The target is segregation and condensation protein B: MSRQSAPEVRESVAPEDDSTAASARSARSAAEVPDVDVDDLPGGLAAALEAILMVAEAPVALPRLAAAVQRPAPVVADVLAALAAEYRGDEGARPRGFELREGAEGWRFYSRPALADVVGRFVLEGQSSRLSQAALETLAVIAYRQPVTRGQVSAVRGVNVDGVVRTLLARGLVAETGQDPTSGASLFGTTGEFLDRMGWTSLDELPALAPHLPGVEAVGELDGLAVD

The starting binder is a nanobody: QVQLQESGGGLVQPGGSLRLSCAASGFPFSERTFSWVRQAPGEGREWVSSITGAGGLTYYDDSVKGRFTIARDNVKNTLYLLMDSLKSDDTAVYYCTTARIDRRGGSLVKVWGQGTQVTVSS

Computed backbone of the complex, before any changes:
Amino acid sequence: MSRQSAPEVRESVAPEDDSTAASARSARSAAEVPDVDVDDLPGGLAAALEAILMVAEAPVALPRLAAAVQRPAPVVADVLAALAAEYRGDEGARPRGFELREGAEGWRFYSRPALADVVGRFVLEGQSSRLSQAALETLAVIAYRQPVTRGQVSAVRGVNVDGVVRTLLARGLVAETGQDPTSGASLFGTTGEFLDRMGWTSLDELPALAPHLPGVEAVGELDGLAVD
Amino acid sequence: QVQLQESGGGLVQPGGSLRLSCAASGFPFSERTFSWVRQAPGEGREWVSSITGAGGLTYYDDSVKGRFTIARDNVKNTLYLLMDSLKSDDTAVYYCTTARIDRRGGSLVKVWGQGTQVTVSS
């Protein structure tokens, strides 16, 4: 439901050249997509930002968010930081199951890391009714060592992993991420959507996979041995 | 409880420099966006500069670009405004501010410091 296309403030009416120019630039930028003032919508600017970020498939840079809602970037940044603080549970707010984070490429929703075990069980169950122990151990090695070749995974596991890697590929848990420049062998990694959406950014944040990893000592030693 | 306290204002000649500080307490500092806002006598509040949390992006009003630098120290929980090439038009009370969600009503509200006076006088 659109309101008037011309912003209500001083943009379309005289006198407006001094203060209206800045307002008009902000308003024209956002008006190309929605023809409404976000303050007239349920929940205002904060809700509009939440709605955009809910459907975004990648981090959204602050200038893009500002243009979409027709507000200055610093105002939008202020609101996003306040929302992020609320979702964390700051000042007694109810902590959410998700977080809002500012990364180098912009803002994005993530699942709350403290709930990674719950989310991990759900995601793994949704991939299939059961993965074999071998598949889970192989997935853990790939998650820990990526990017990694089949040969490198096999070396860590001590067994042939071709069938298990094929299974993990078919289930969308790992993908080819390139080729090793020395050998030409395919490199594998976990699908970014799976791990990024769970909020995992390091091996210490893989608690859902920890029971299936080789001994912590062995995994730690292999981190320093990234050879072809 | 979120608290902000500015310092570092004073009297300076045109062309001079000042560094403002804003000490923050009562909340996780490093993830918040902070802003400097100023108010000259008899005028409304004017946004000056903002700095985002993890990304560290900085924004400036056109009137201060190239002269003012906003910075943050996440270890000391302190926000800074380095002001160079000061002009008489920069005379104002300077506030640091950040937004929060009011728990009672879910409304967006701002937390303000007490302000620090900057006077540029020939």

The site is an acidic patch of the target, comprising a helix that carries P74, D78, A82, E86 and R88, a loop with D90 and E91, and the strand residue E102. Numbering is sequential along each chain and follows no antibody scheme. All structures and outcomes here are computed rather than measured. Each round changes the incumbent, the best design so far, which stays unless beaten.

## Round 1: A99I

Q: Binder A99, in CDR3, rests against target D78 and hydrogen bonds to it through the backbone. How does A99I alter predicted recognition?

A: Recognition worsens greatly, and no reliable complex is modelled. A branched side chain probably crowds this close approach to the helix.

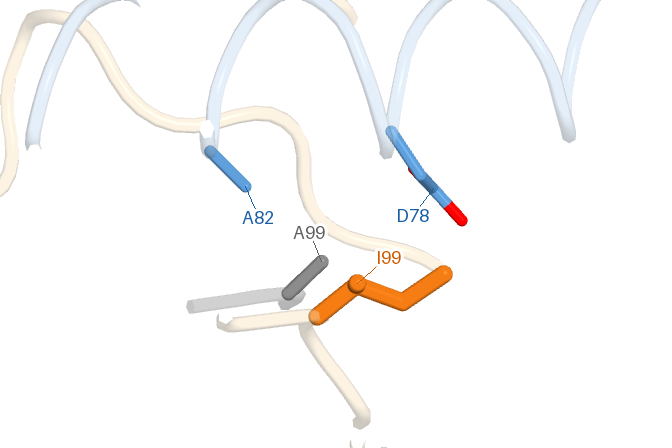
A99I beside target D78 and A82, with the old side chain gray, the new one orange and target residues blue. Throughout, dashed lines are the polar contacts of just the one model drawn; the discussion ignores those that don't recur across predictions.

## Round 2: A99R

Q: True or false: A99R, replacing the same alanine beside target D78, is predicted to favor binding.

A: False; it strongly disfavors it, leaving the binder's placement uncertain. Arginine could complement the aspartate's charge, so size is the likelier problem.

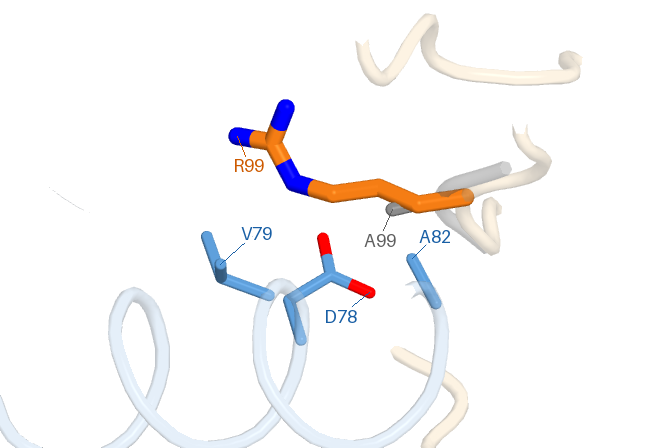
A99R laid onto the earlier pose, with target D78, V79 and A82.

## Round 3: K110Y

Q: Binder K110, in CDR3, forms a salt bridge with target D78. Is predicted binding lower or higher after K110Y?

A: Neither; it is essentially the same, and lysine stays. Tyrosine lies against D78 and hydrogen bonds to it, perhaps offsetting the lost bridge. The binder shifts, and its R103 leaves target A93.

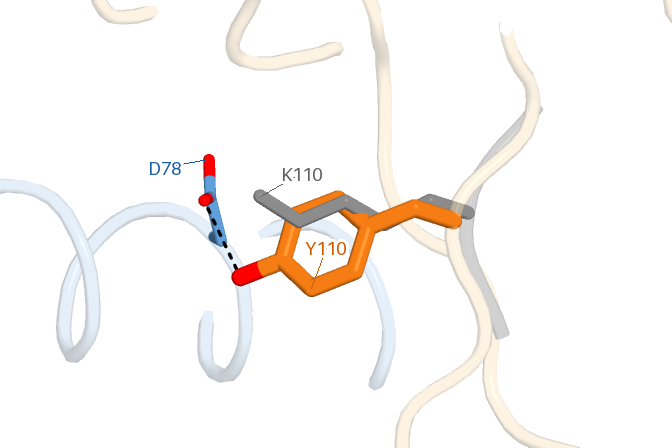
K110Y beside target D78.

## Round 4: E31F

Q: Binder E31, in CDR1, lies against target R88 in a salt bridge. Would the E31F variant be preferred over the incumbent?

A: No, the incumbent is predicted to bind far better. The variant has no dependable docking, plausibly because phenylalanine cannot replace the charge pairing.

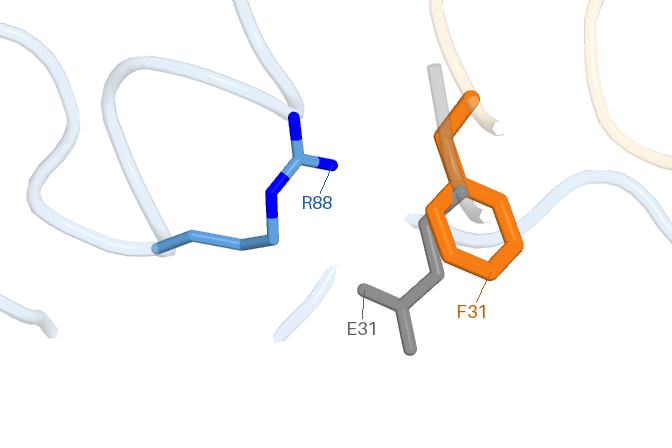
E31F beside target R88.

## Round 5: G55V

Q: Binder G55, in CDR2, makes a backbone hydrogen bond to target E102. Is predicted binding better after G55V, or not?

A: Better, yes, and G55V joins the incumbent. In a shifted pose, valine keeps the bond and also touches target E102 and G103. It likely fills space that glycine leaves empty.

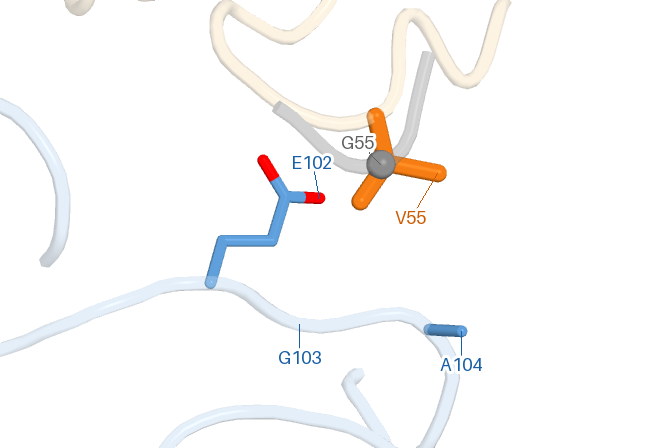
G55V with target E102, G103 and A104.

## Round 6: I101H

Q: Binder I101, in CDR3, nestles against target A82, L83 and E86. How does I101H alter modelled recognition?

A: It worsens sharply, with no trustworthy arrangement of the chains. A flat, polar ring probably suits this partly hydrophobic patch poorly.

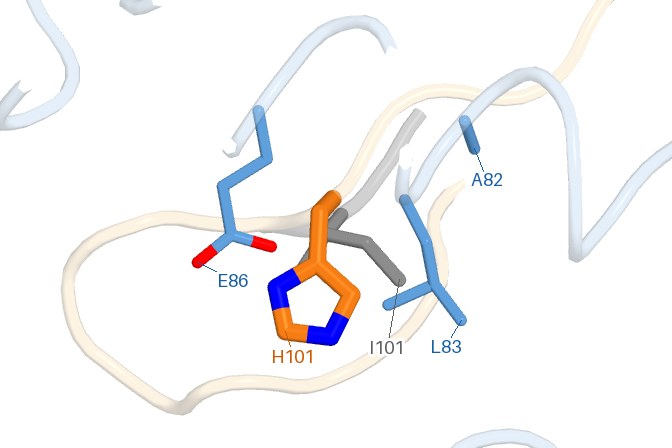
I101H with target A82, L83 and E86.

## Round 7: R100Q

Q: Binder R100, in CDR3, forms a salt bridge with target E91. True or false: R100Q would favor binding.

A: False; predicted binding is far worse, and the binder cannot be placed reliably. Shorter, neutral glutamine presumably gives up an important attraction.

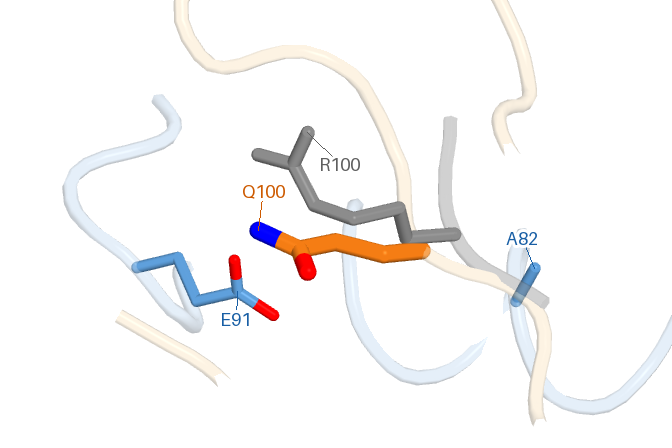
R100Q laid onto the earlier pose, with target A82 and E91.

## Round 8: K110H

Q: Binder K110 still pairs with target D78. Is computed binding lower or higher after K110H?

A: Higher, making the incumbent G55V/K110H. Histidine hydrogen bonds to D78. As the pose adjusts, binder A54 settles against target E102 and binder A99 regains its backbone bond to D78. The compact side chain may let these neighbors seat better.

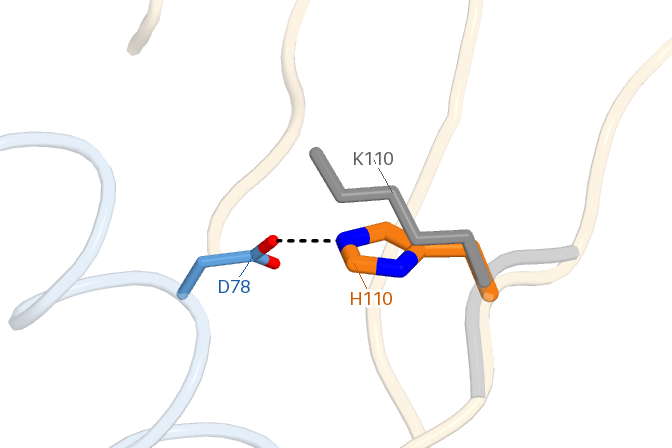
K110H beside target D78.

## Round 9: R100Q

Q: Binder R100 keeps its bridge to target E91 in this incumbent. Would R100Q be preferred here?

A: No, the incumbent is expected to bind better. The binder shifts, and glutamine only grazes target A82 and E91. The penalty is smaller than in round 7, but again suggests that the salt bridge matters.

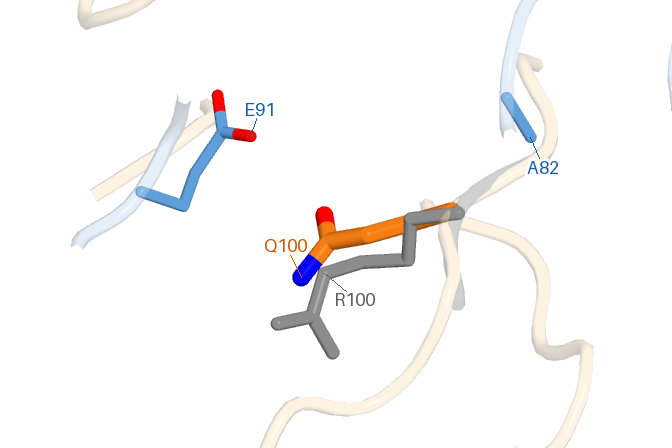
R100Q with target A82 and E91, the old binder laid onto the new pose.

## Round 10: A99R

Q: Binder A99 touches target D78 and bonds to it through the backbone. With G55V/K110H in place, is predicted binding better after A99R, or not?

A: It is far worse, and no credible complex emerges. There still appears to be too little room for arginine.

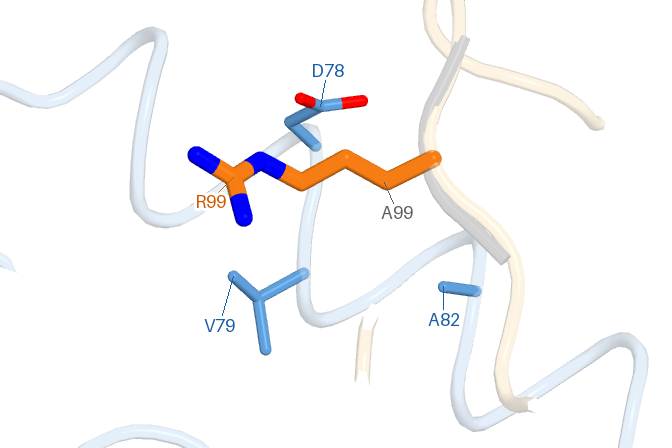
A99R laid onto the earlier pose, with target D78, V79 and A82.

## Round 11: T33M

Q: Binder T33, in CDR1, touches target A77 and D78 and hydrogen bonds to the A77 backbone. How does T33M alter predicted recognition?

A: Recognition worsens. Methionine touches both residues and target P74 but loses the hydrogen bond. The pose moves, separating binder A99 from D78 and binder R103 from target G92. A short side chain with a hydroxyl seems to fit better.

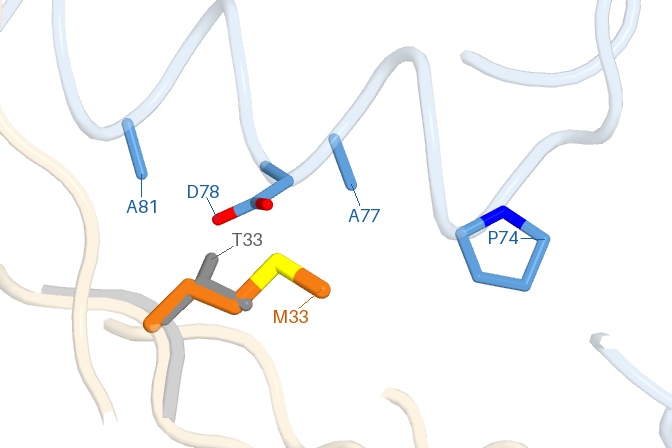
T33M with target P74, A77, D78 and A81, the old binder laid onto the new pose.

## Round 12: T52N

Q: Binder T52, in CDR2, hydrogen bonds to target E102. True or false: T52N would favor binding.

A: False; it is predicted to disfavor binding strongly, and the docking is uncertain. Asparagine can also donate hydrogen bonds, so threonine's shape and reach may be what counts.

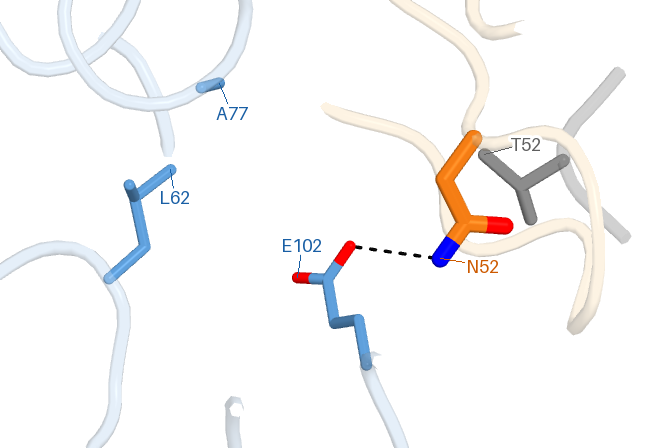
T52N with target L62, A77 and E102.

## Round 13: H110D

Q: Binder H110 hydrogen bonds to target D78. Is expected binding lower or higher after H110D?

A: Much lower, with no convincing pose. Lysine, tyrosine and histidine can each donate a hydrogen bond to D78, whereas aspartate probably repels it.

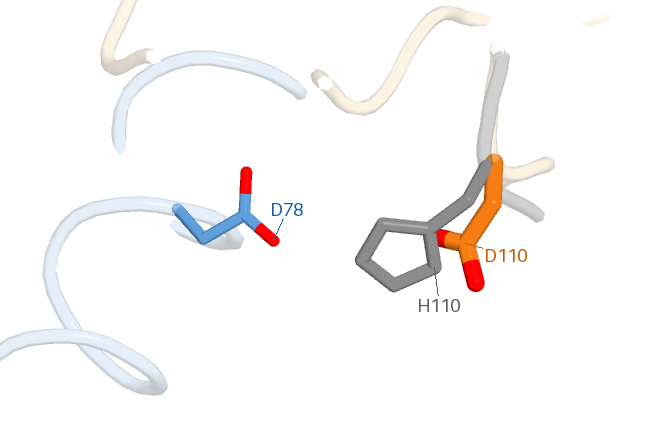
H110D laid onto the earlier pose, with target D78.

## Round 14: I101R

Q: Binder I101 sits against target A82, L83 and E86. Would I101R be preferred over the incumbent?

A: No, the incumbent is predicted to bind far better. Arginine touches L83 and forms a salt bridge with E86, but leaves A82. The binder shifts, its A54 no longer resting on target E102 nor its R103 on target G92. The new bridge apparently cannot repay the poorer fit.

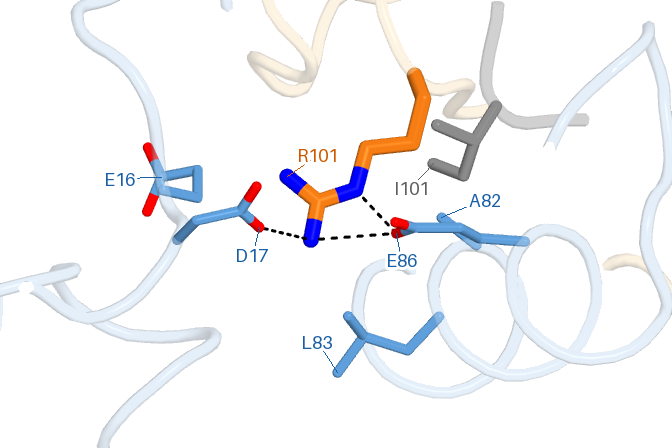
I101R with target E16, D17, A82, L83 and E86.

## Round 15: I101N

Q: I101N replaces the same isoleucine against target A82, L83 and E86. Is modelled binding better, or not?

A: It is far worse, and the binder's position is unresolved. Asparagine is close to isoleucine in size, which points to a need for hydrophobic character.

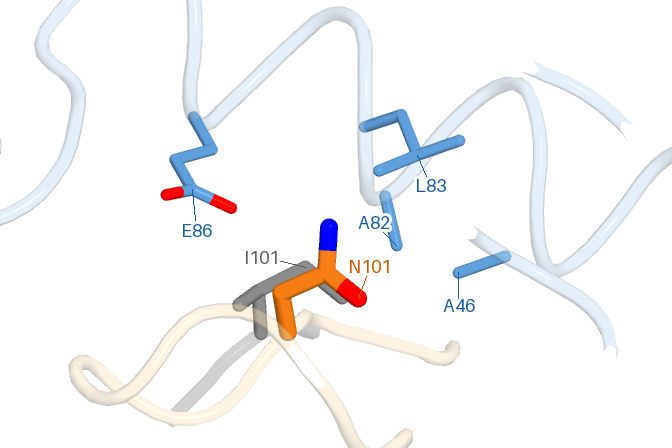
I101N laid onto the earlier pose, with target A46, A82, L83 and E86.

## Round 16: S50D

Q: Binder S50, in CDR2, only brushes target P74. How does S50D alter predicted recognition?

A: Recognition worsens. The binder adopts a different pose, with aspartate just reaching target P63 and A73. These faint contacts do not explain the result, though added negative charge may be unwelcome near an acidic surface.

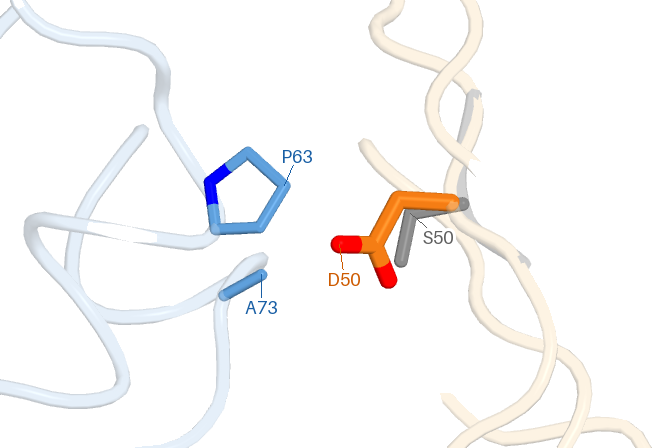
S50D with target P63 and A73, the old binder laid onto the new pose.

## Round 17: A54V

Q: Binder A54, in CDR2, rests on target E102 and bonds to it through the backbone. True or false: A54V would favor binding.

A: True; predicted binding is far better, and the change is kept. The pose shifts, but valine makes the same contacts, so they do not explain the size of the gain. It may cover E102 more snugly or steady the loop.

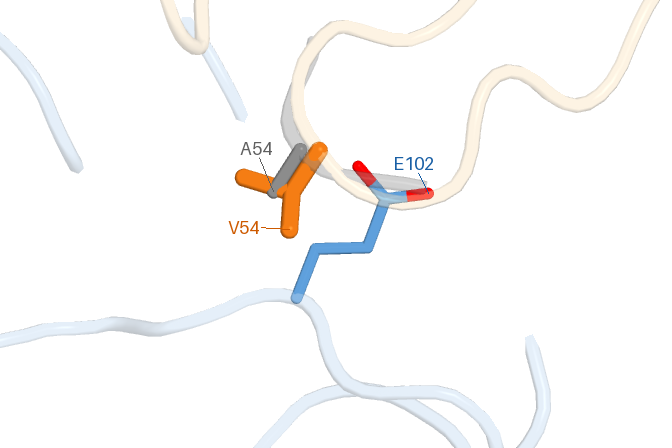
A54V beside target E102, the old binder laid onto the new pose.

## What the target wants

The best design is A54V/G55V/K110H, with a confidently modelled interface and far better predicted binding than the start: QVQLQESGGGLVQPGGSLRLSCAASGFPFSERTFSWVRQAPGEGREWVSSITGVVGLTYYDDSVKGRFTIARDNVKNTLYLLMDSLKSDDTAVYYCTTARIDRRGGSLVHVWGQGTQVTVSS

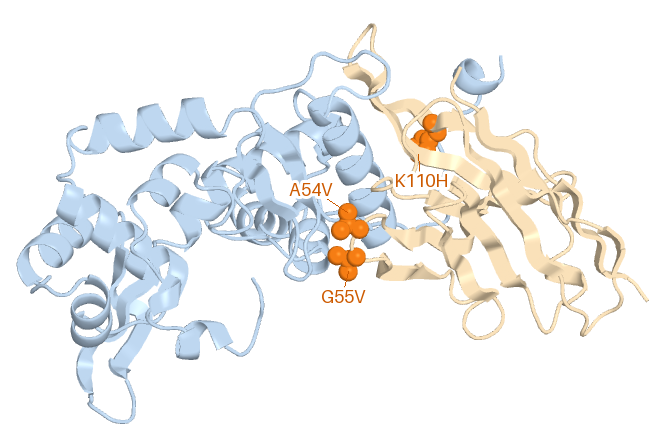
The final complex, target pale blue and binder pale orange, with the A54V/G55V/K110H side chains as orange spheres.

Around target E102, the predictions favor threonine at binder position 52 and valines at 54 and 55, which add bulk while keeping their backbone hydrogen bonds. Along the target helix, they favor the binder's small A99, hydrophobic I101, and compact hydrogen bonders T33 and H110. They also favor keeping the salt bridges from binder E31 to target R88 and from binder R100 to target E91. Binder F27, P28, R32, W47, Y59, L108 and W112 complete the modelled interface, but their preferences are untested.

In the binder, the predictions argue against bulky residues at 33 or 99, polar or charged ones at 101, asparagine at 52, aspartate at 50 or 110, and removing the charge at 31 or 100.